A tryptophan in a loop between helices is the most distinctive residue of this site on a YqcC family protein from Alteromonas. The binder was a nanobody (VHH), and both chains are numbered sequentially, without an antibody numbering scheme. All structures and binding changes were computed, not measured, and come from a model's judgment of each variant's interface.

Target sequence: MVNQVYQDMASAIETLVLLMDNEGLWPSTNSTDAEPSETALRSQVPFALDTMGFESWLAYVFIPKMKHILSAQMPIPSMSITPAAEQYFTQAPPAILDQLKTIDGLSSKANLNE

Starting nanobody: DVQLQASGGGSVQAGGSLRLSCVASQNLSLFTYMGWYRQVPGSQRERVALIEVRRTDYAGSVEGRFTISRDNAKNSIYLQMNNLKPEDSAVYYCRAFFLGYYWGQGTQVTVSS

In silico complex, binder last:
């Protein structure tokens, strides 16, 4: 049986995607300049802040990695994304910040139920 | 990692239709987006159609004639091409973004007048 926290996290990630899409923040590739370069994707700086905006990091890096982790039933990592979002996600919609808090909480729950 | 296999190309007379398919080795929900591109020899690849969460986008030259669609159960996207014109002749490629860029091998579409 799939762990309840995995199901809750999967739903939370999908909700984040829909919230970003509704706010016009889910990146579309109207041109190649909208996509991060291969170099930008290999950034070693937390949240890739040296190469892309926070909303781009969510769409191109964080969300795809989380979906992969969940689909492969890999261990959910400990994470604390909300403080970085409050600092670097300029004018983040409140609903998206609330969803990131939910995701942080689920990651904590996943790591305490060991 | 990600592998994409495009198929469905062929020869058709102007006004005809073709349906391209692209099968991915990964669940389509992992991709930030997928799309179809085409290339005529000597030119750069041009974007033909994109599909994201709920939105689709088309090059102006194909809008109203081409439709991109997705079947998550089959890990596939499609390009339905109607009312084909000789200028649609090209090698067509599917593309996906998942922590990087992945291209399928091309499939030739040839439209004769």

The tryptophan, target W26, begins a stretch of loop that continues through P27, S28, T29 and N30. Acidic D21 and E35 lie to either side in the sequence, and a helix supplies Y60, P64, K65, K67 and H68. The starting nanobody served as the initial running best.

The first mutant combined Y33→W, R55→Q, D57→E and L99→V and was predicted to bind far worse. In the starting design, Y33 of CDR1 hydrogen-bonded to target E35, and L99 of CDR3 lay against target V61, P64 and K65. In CDR2, R55 formed a salt bridge with target D21, while D57 grazed target N30. The mutant could not be placed reliably, and no single substitution could be blamed.

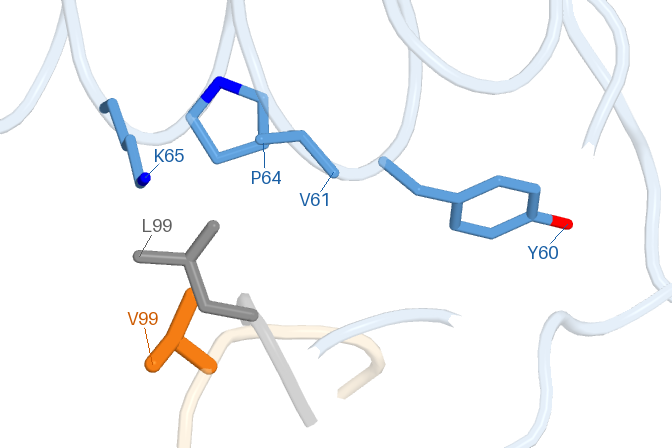
L99→V overlaid on the earlier pose near target V61, P64 and K65, with the old side chain gray, the new one orange and target residues blue. Only one of the repeated predictions is pictured each time, with dashes for its possible hydrogen bonds; some don't hold up in repeat predictions, and the text doesn't count them.

Together, L30→S, Y33→R, F97→E and Y101→P were expected to hurt badly. L30 of CDR1 had rested on target K67. In CDR3, F97 had covered target L41 and Y60, and Y101 had hydrogen-bonded to the backbone of target P36. No dependable pose emerged. Losing three aromatic rings and putting a charge against a hydrophobic patch could each have contributed.

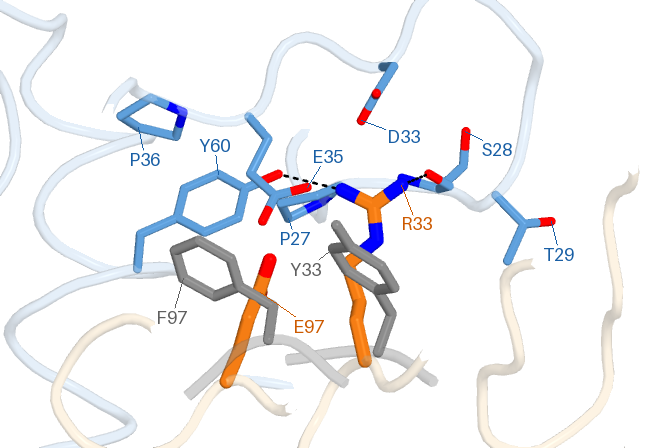
Y33→R and F97→E, shown with target T29, E35, P36 and Y60.

L99→Y alone was predicted to impair binding. Leucine had fitted against target V61, P64 and K65, whereas the tyrosine mutant had no well-defined binding mode. A longer, rigid ring with a polar tip may have suited this helical surface less well than a compact aliphatic side chain.

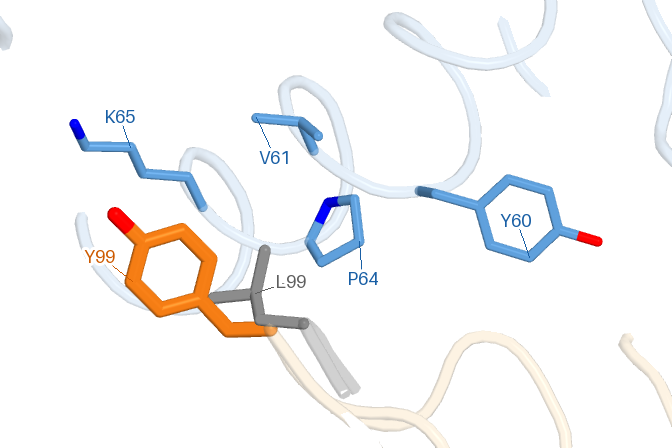
L99→Y beside target Y60, V61, P64 and K65.

A mutant carrying R54→Y, R55→V, R95→Y and Y101→H was computed to be highly unfavorable. R54 and R55 of CDR2 had both paired with target D21, and R95 of CDR3 with target E35, which Y101 also touched. The complex became uncertain, plausibly because these acidic residues lost their positive partners, though the individual effects were not separated.

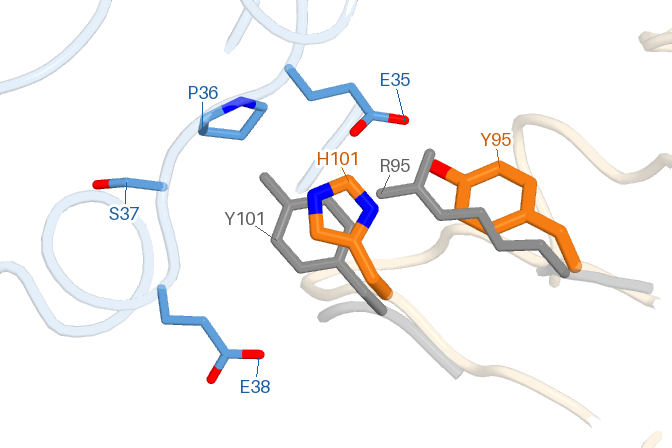
Y101→H and R95→Y overlaid on the earlier pose near target E35 and P36.

E52→N, in CDR2, was predicted to improve binding. Glutamate had only leaned on target S28. Asparagine instead lay against target W26 and T29 and hydrogen-bonded to the backbone of P27, and binder T32 also gained contact with P27. An amide can donate a hydrogen bond to a backbone carbonyl, which a carboxylate cannot, and shedding negative charge may have suited this acidic target. The mutant became the running best.

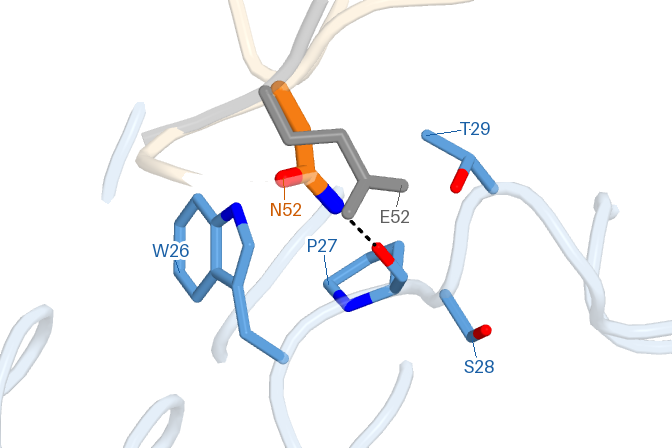
E52→N against target W26, P27, S28 and T29.

With Y101→I, the design was predicted to bind much worse. The tyrosine had lain along target E35 and hydrogen-bonded to the P36 backbone. Isoleucine is shorter and has no polar group to make that bond, which may explain why no reliable pose was found.

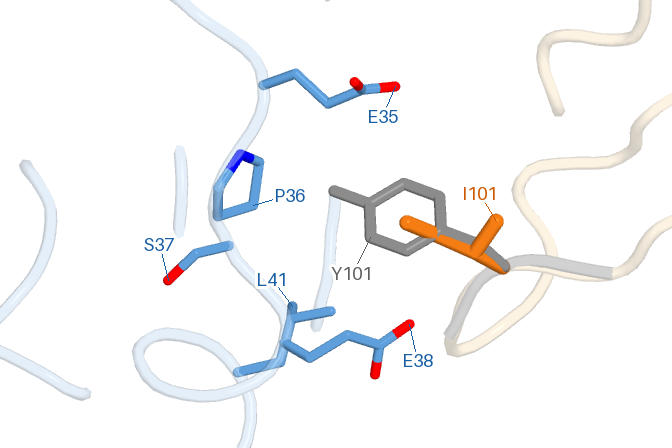
Y101→I overlaid on the earlier pose near target E35, P36 and L41.

Y101→M was expected to hurt severely as well, and its placement was again unresolved. Methionine is longer and more flexible than isoleucine, but still offers neither a flat ring for target E35 nor a hydroxyl for the P36 backbone. Hydrophobic bulk alone was apparently insufficient here.

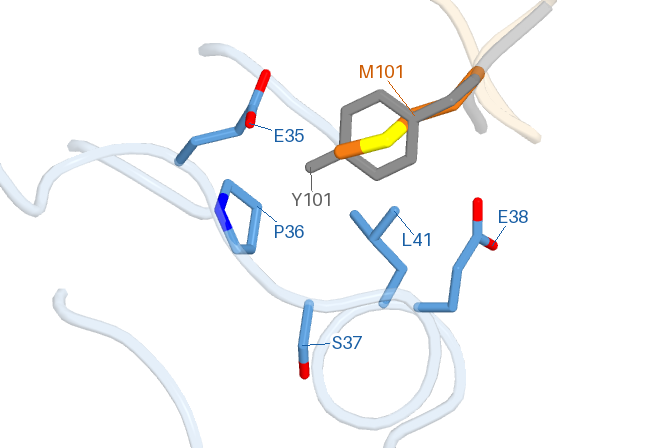
Y101→M overlaid on the earlier pose near target E35, P36 and L41.

T32→A, in CDR1, was computed to be strongly unfavorable. Threonine had nestled among target W26, P27 and Y60 while hydrogen-bonding to the backbone of A59. Alanine removed both the hydroxyl and a methyl group, and the binding mode became uncertain. This small residue seemed to tie the target's loop and helix together through both shape and polarity.

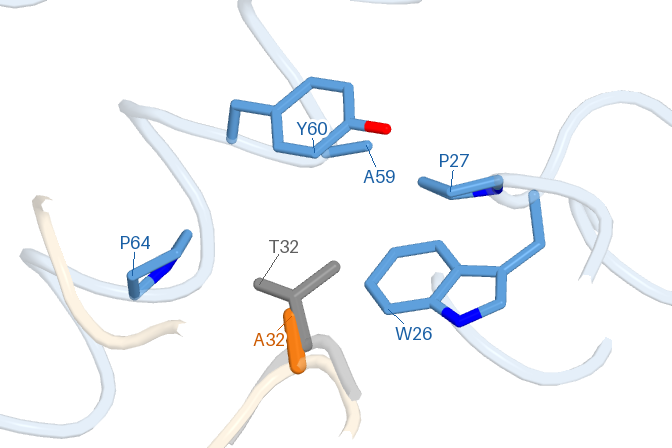
T32→A among target W26, P27, A59 and Y60.

For R55→P, the prediction was worse binding. The salt bridge to target D21 disappeared, and proline made no lasting contact. Binder N52 also lost its hydrogen bond to the target P27 backbone, and binder R54 its bond to target N22. Beyond removing a charge, proline probably constrained CDR2 enough to disturb its neighbors.

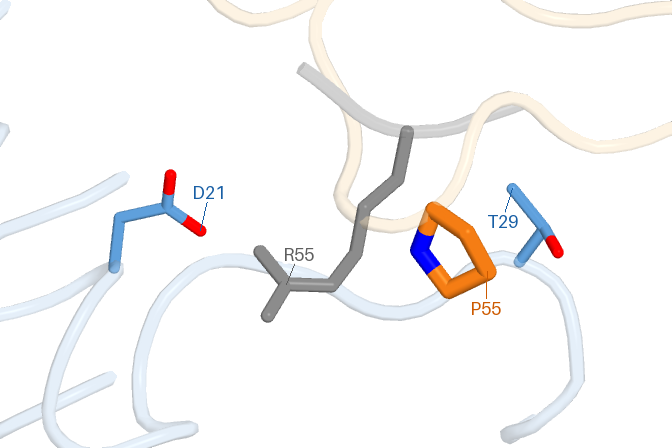
R55→P with target D21 and T29.

The combination of S29→G, L50→F, N52→S and F98→G was predicted to impair binding greatly. S29 of CDR1 had bonded to target K67 through its backbone, L50 and N52 of CDR2 had met the target loop around T29, and F98 of CDR3 had covered target P64 and H68. The model settled on no pose. Lost packing, crowding at position 50 and the flexibility of glycine were all possible causes.

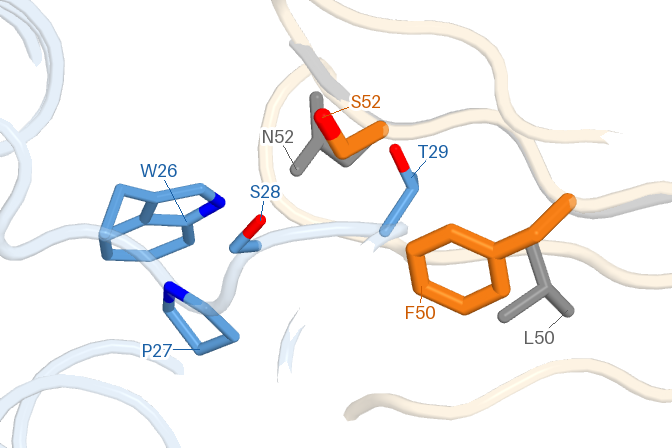
N52→S and L50→F overlaid on the earlier pose near target W26, P27, S28 and T29.

T32→D, Y33→L, R55→H and F98→V, made together, were expected to do considerable harm. The original residues had engaged target W26 and A59, E35 and Y60, D21, and P64 and H68, respectively. The new contacts could not be determined. Aspartate between the target's aromatic rings was one likely liability, but the loss of two rings and an arginine could have mattered as much.

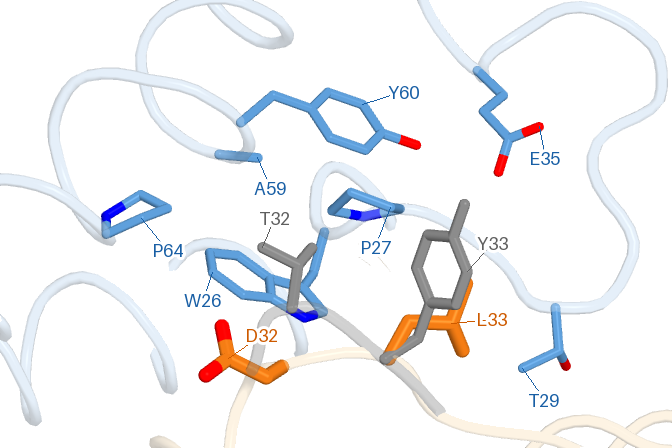
T32→D and Y33→L overlaid on the earlier pose near target W26, E35, A59 and Y60.

R95→H by itself was predicted to bind far worse. Arginine had reached target E35 to form a salt bridge, and the histidine mutant lacked a trustworthy pose. Histidine is shorter and mostly uncharged at neutral pH, so the result suggested that this position needed reach, positive charge or both.

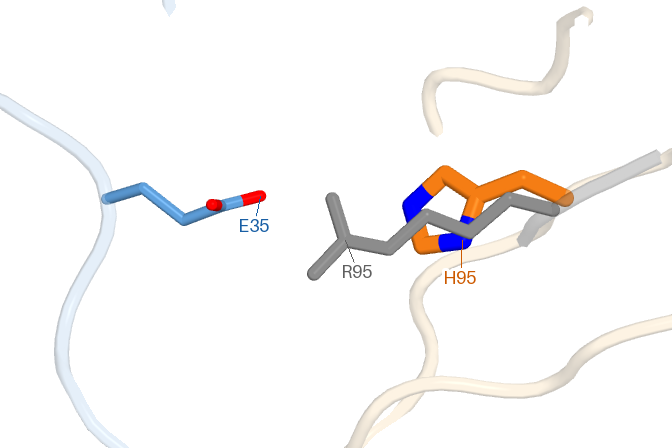
R95→H overlaid on the earlier pose near target E35.

The set S29→N, Y33→W, R55→L and F98→H was computed to be very unfavorable. These positions had contacted target K67, E35 and Y60, D21, and P64 and H68, in that order, and the mutant could not be positioned with confidence. Like the first mutant, it paired a larger ring at 33 with loss of R55, leaving those effects entangled.

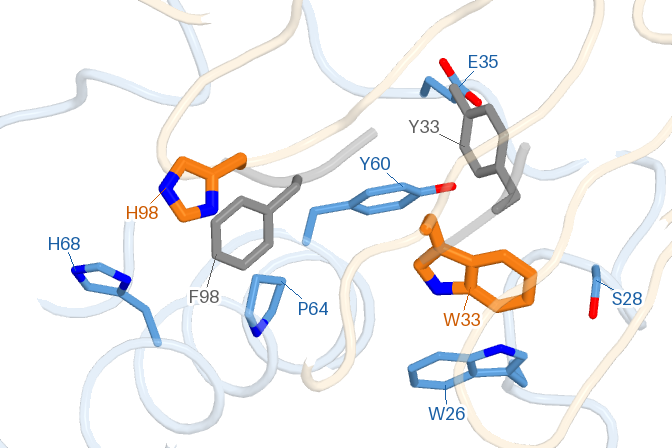
Y33→W and F98→H with target E35, Y60, P64 and H68.

L50→V, I51→S, D57→S and Y101→E were jointly expected to hurt a great deal. L50 and D57 had rested against target T29, which I51, also in CDR2, only brushed. No clear binding mode remained. Glutamate at 101 would put negative charge beside target E35 and remove the tyrosine's bond to P36, a plausible cause that this combination did not isolate.

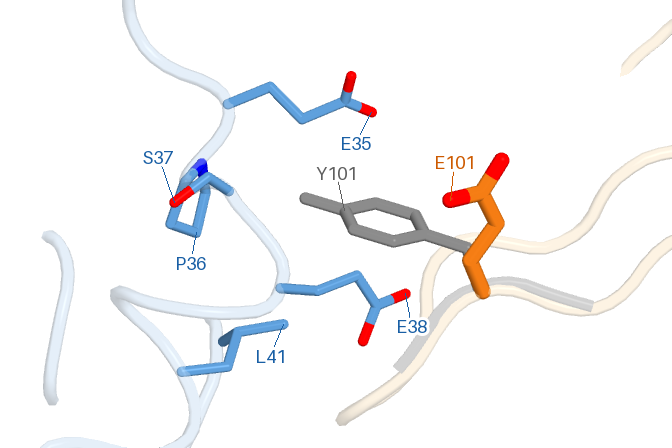
Y101→E overlaid on the earlier pose near target E35, P36 and E38.

A mutant with L30→Y, Y33→F, L50→A and D57→E was predicted to bind far better. Y30 kept the contact with target K67 and extended to S71. F33 packed against target T29 and Y60 but gave up the hydrogen bond to E35, which gained one from framework residue Y37 of the binder. Binder T32 traded its contact with target P27 for packing against A59 and a backbone hydrogen bond to W26.

A50 hardly reached target T29, while the longer E57 hydrogen-bonded to target S28 and T29 and to the backbone of T29 and N30. A smaller residue at 50 may have let the target loop settle against this glutamate. No substitution could take sole credit, and D57→E had also been in the first mutant, with very different company. All four were carried into the new running best.

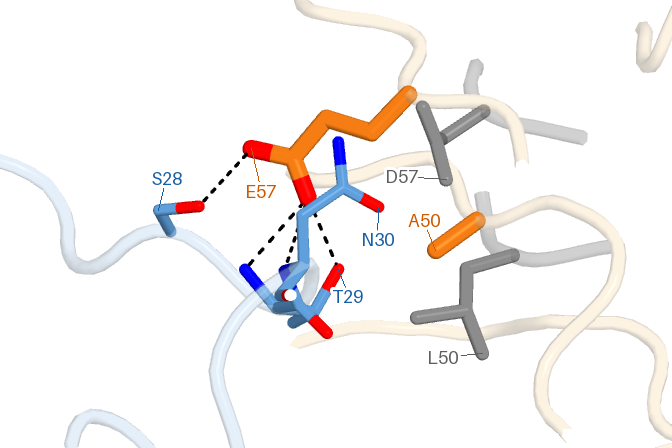
D57→E and L50→A beside target S28, T29 and N30.

R54→W was predicted to impair binding sharply. Arginine had formed a salt bridge with target D21 and a hydrogen bond with N22, and the tryptophan mutant had no credible pose. A bulky neutral ring was probably a poor match for this polar stretch of helix, even with binder R55 still present.

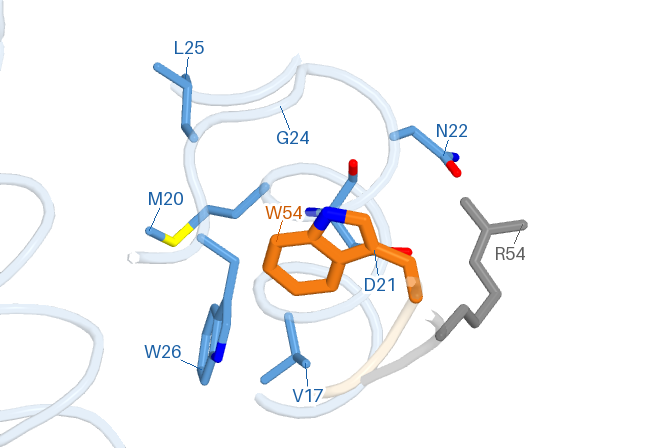
R54→W overlaid on the earlier pose near target D21, N22 and W26.

N52→R was expected to help. In the running best, the asparagine by then only skimmed the target. Arginine lay along target W26, P27, S28 and T29 and hydrogen-bonded to the backbone of W26 and P27. Binder R47, in the framework, gained a hydrogen bond to target N30, and binder R55 added packing against target D21. A long hydrogen-bond donor seemed well matched to the loop's carbonyls, and this mutant became the running best.

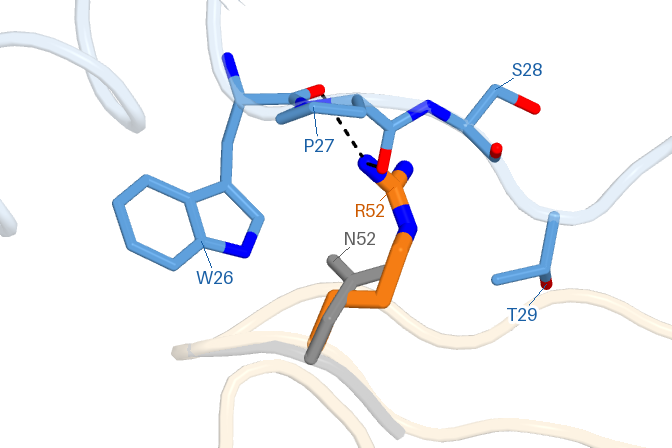
N52→R along target W26, P27, S28 and T29.

Y30→D was predicted to leave binding about the same. Tyrosine had covered target K67 and S71, whereas aspartate made only glancing contact with K67 and no salt bridge. Binder R47 lost its bond to target N30, and binder R52 some of its packing. These losses did not explain the level outcome, which suggested that the ring at 30 was dispensable. The running best kept Y30.

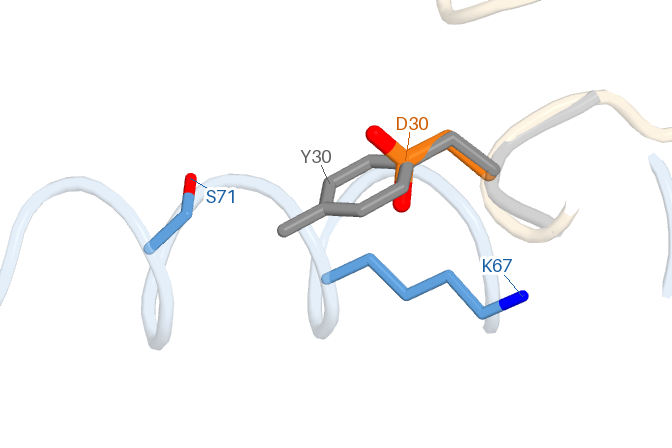
Y30→D near target K67 and S71.

F97→W was computed to be strongly unfavorable. Tryptophan kept phenylalanine's contacts with target L41 and Y60, reached P36 and added a hydrogen bond to the Y60 backbone, while binder R55 lost its packing against target D21. The contacts did not account for so large a drop, although the bigger ring may have strained the fit. F97 stayed.

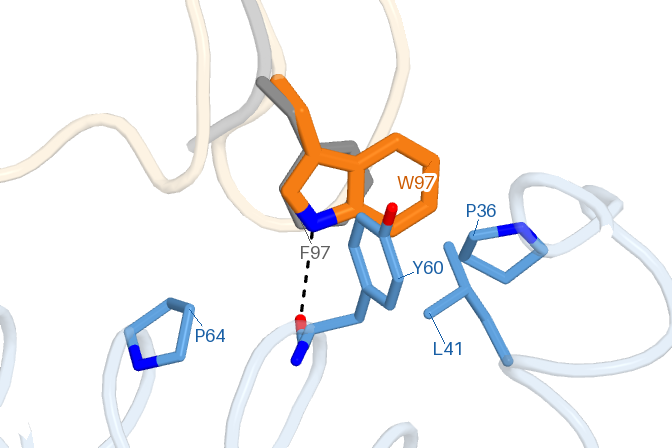
F97→W among target P36, L41, Y60 and P64.

The best design overall was the N52→R mutant, which differed from the start by L30→Y, Y33→F, L50→A, E52→R and D57→E. It had a confidently modelled interface and was predicted to bind far better than the starting nanobody.

Final nanobody: DVQLQASGGGSVQAGGSLRLSCVASQNLSYFTFMGWYRQVPGSQRERVAAIRVRRTEYAGSVEGRFTISRDNAKNSIYLQMNNLKPEDSAVYYCRAFFLGYYWGQGTQVTVSS

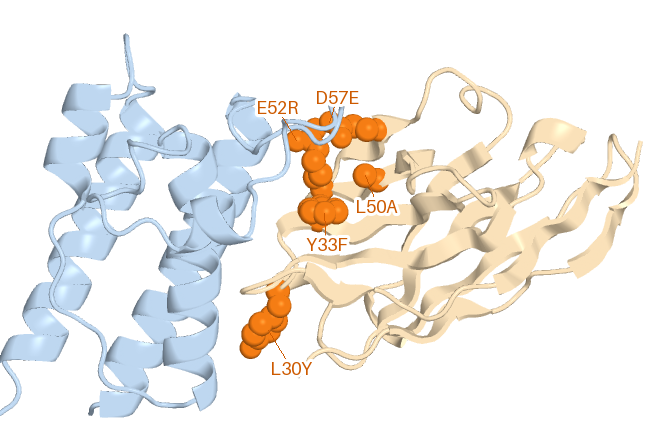
The whole final complex, with the target pale blue, the binder pale orange and the side chains that differ from the start as orange spheres.

The predictions favored a binder that met the target's acidic residues with arginines: R54 and R55 at D21, and R95 at E35. They favored hydrogen bonds to the target loop from W26 to N30, with a long donor at binder position 52, where arginine outdid asparagine and asparagine outdid glutamate. E57, A50 and F33 belonged to the favored arrangement, but were supported only as part of a group.

Elsewhere, the predictions favored closely fitted side chains: threonine at 32 between target W26 and Y60, phenylalanine at 97 against L41 and Y60, leucine at 99 against P64 and K65, and tyrosine at 101 along E35 and P36. Binder F98 covered target P64 and H68 but was never varied alone, and position 30 appeared tolerant. The changes to avoid, by these predictions, were removing the arginines, trimming T32, replacing Y101 with an aliphatic residue, and putting larger rings at 97 or 99, even where a larger ring added contacts.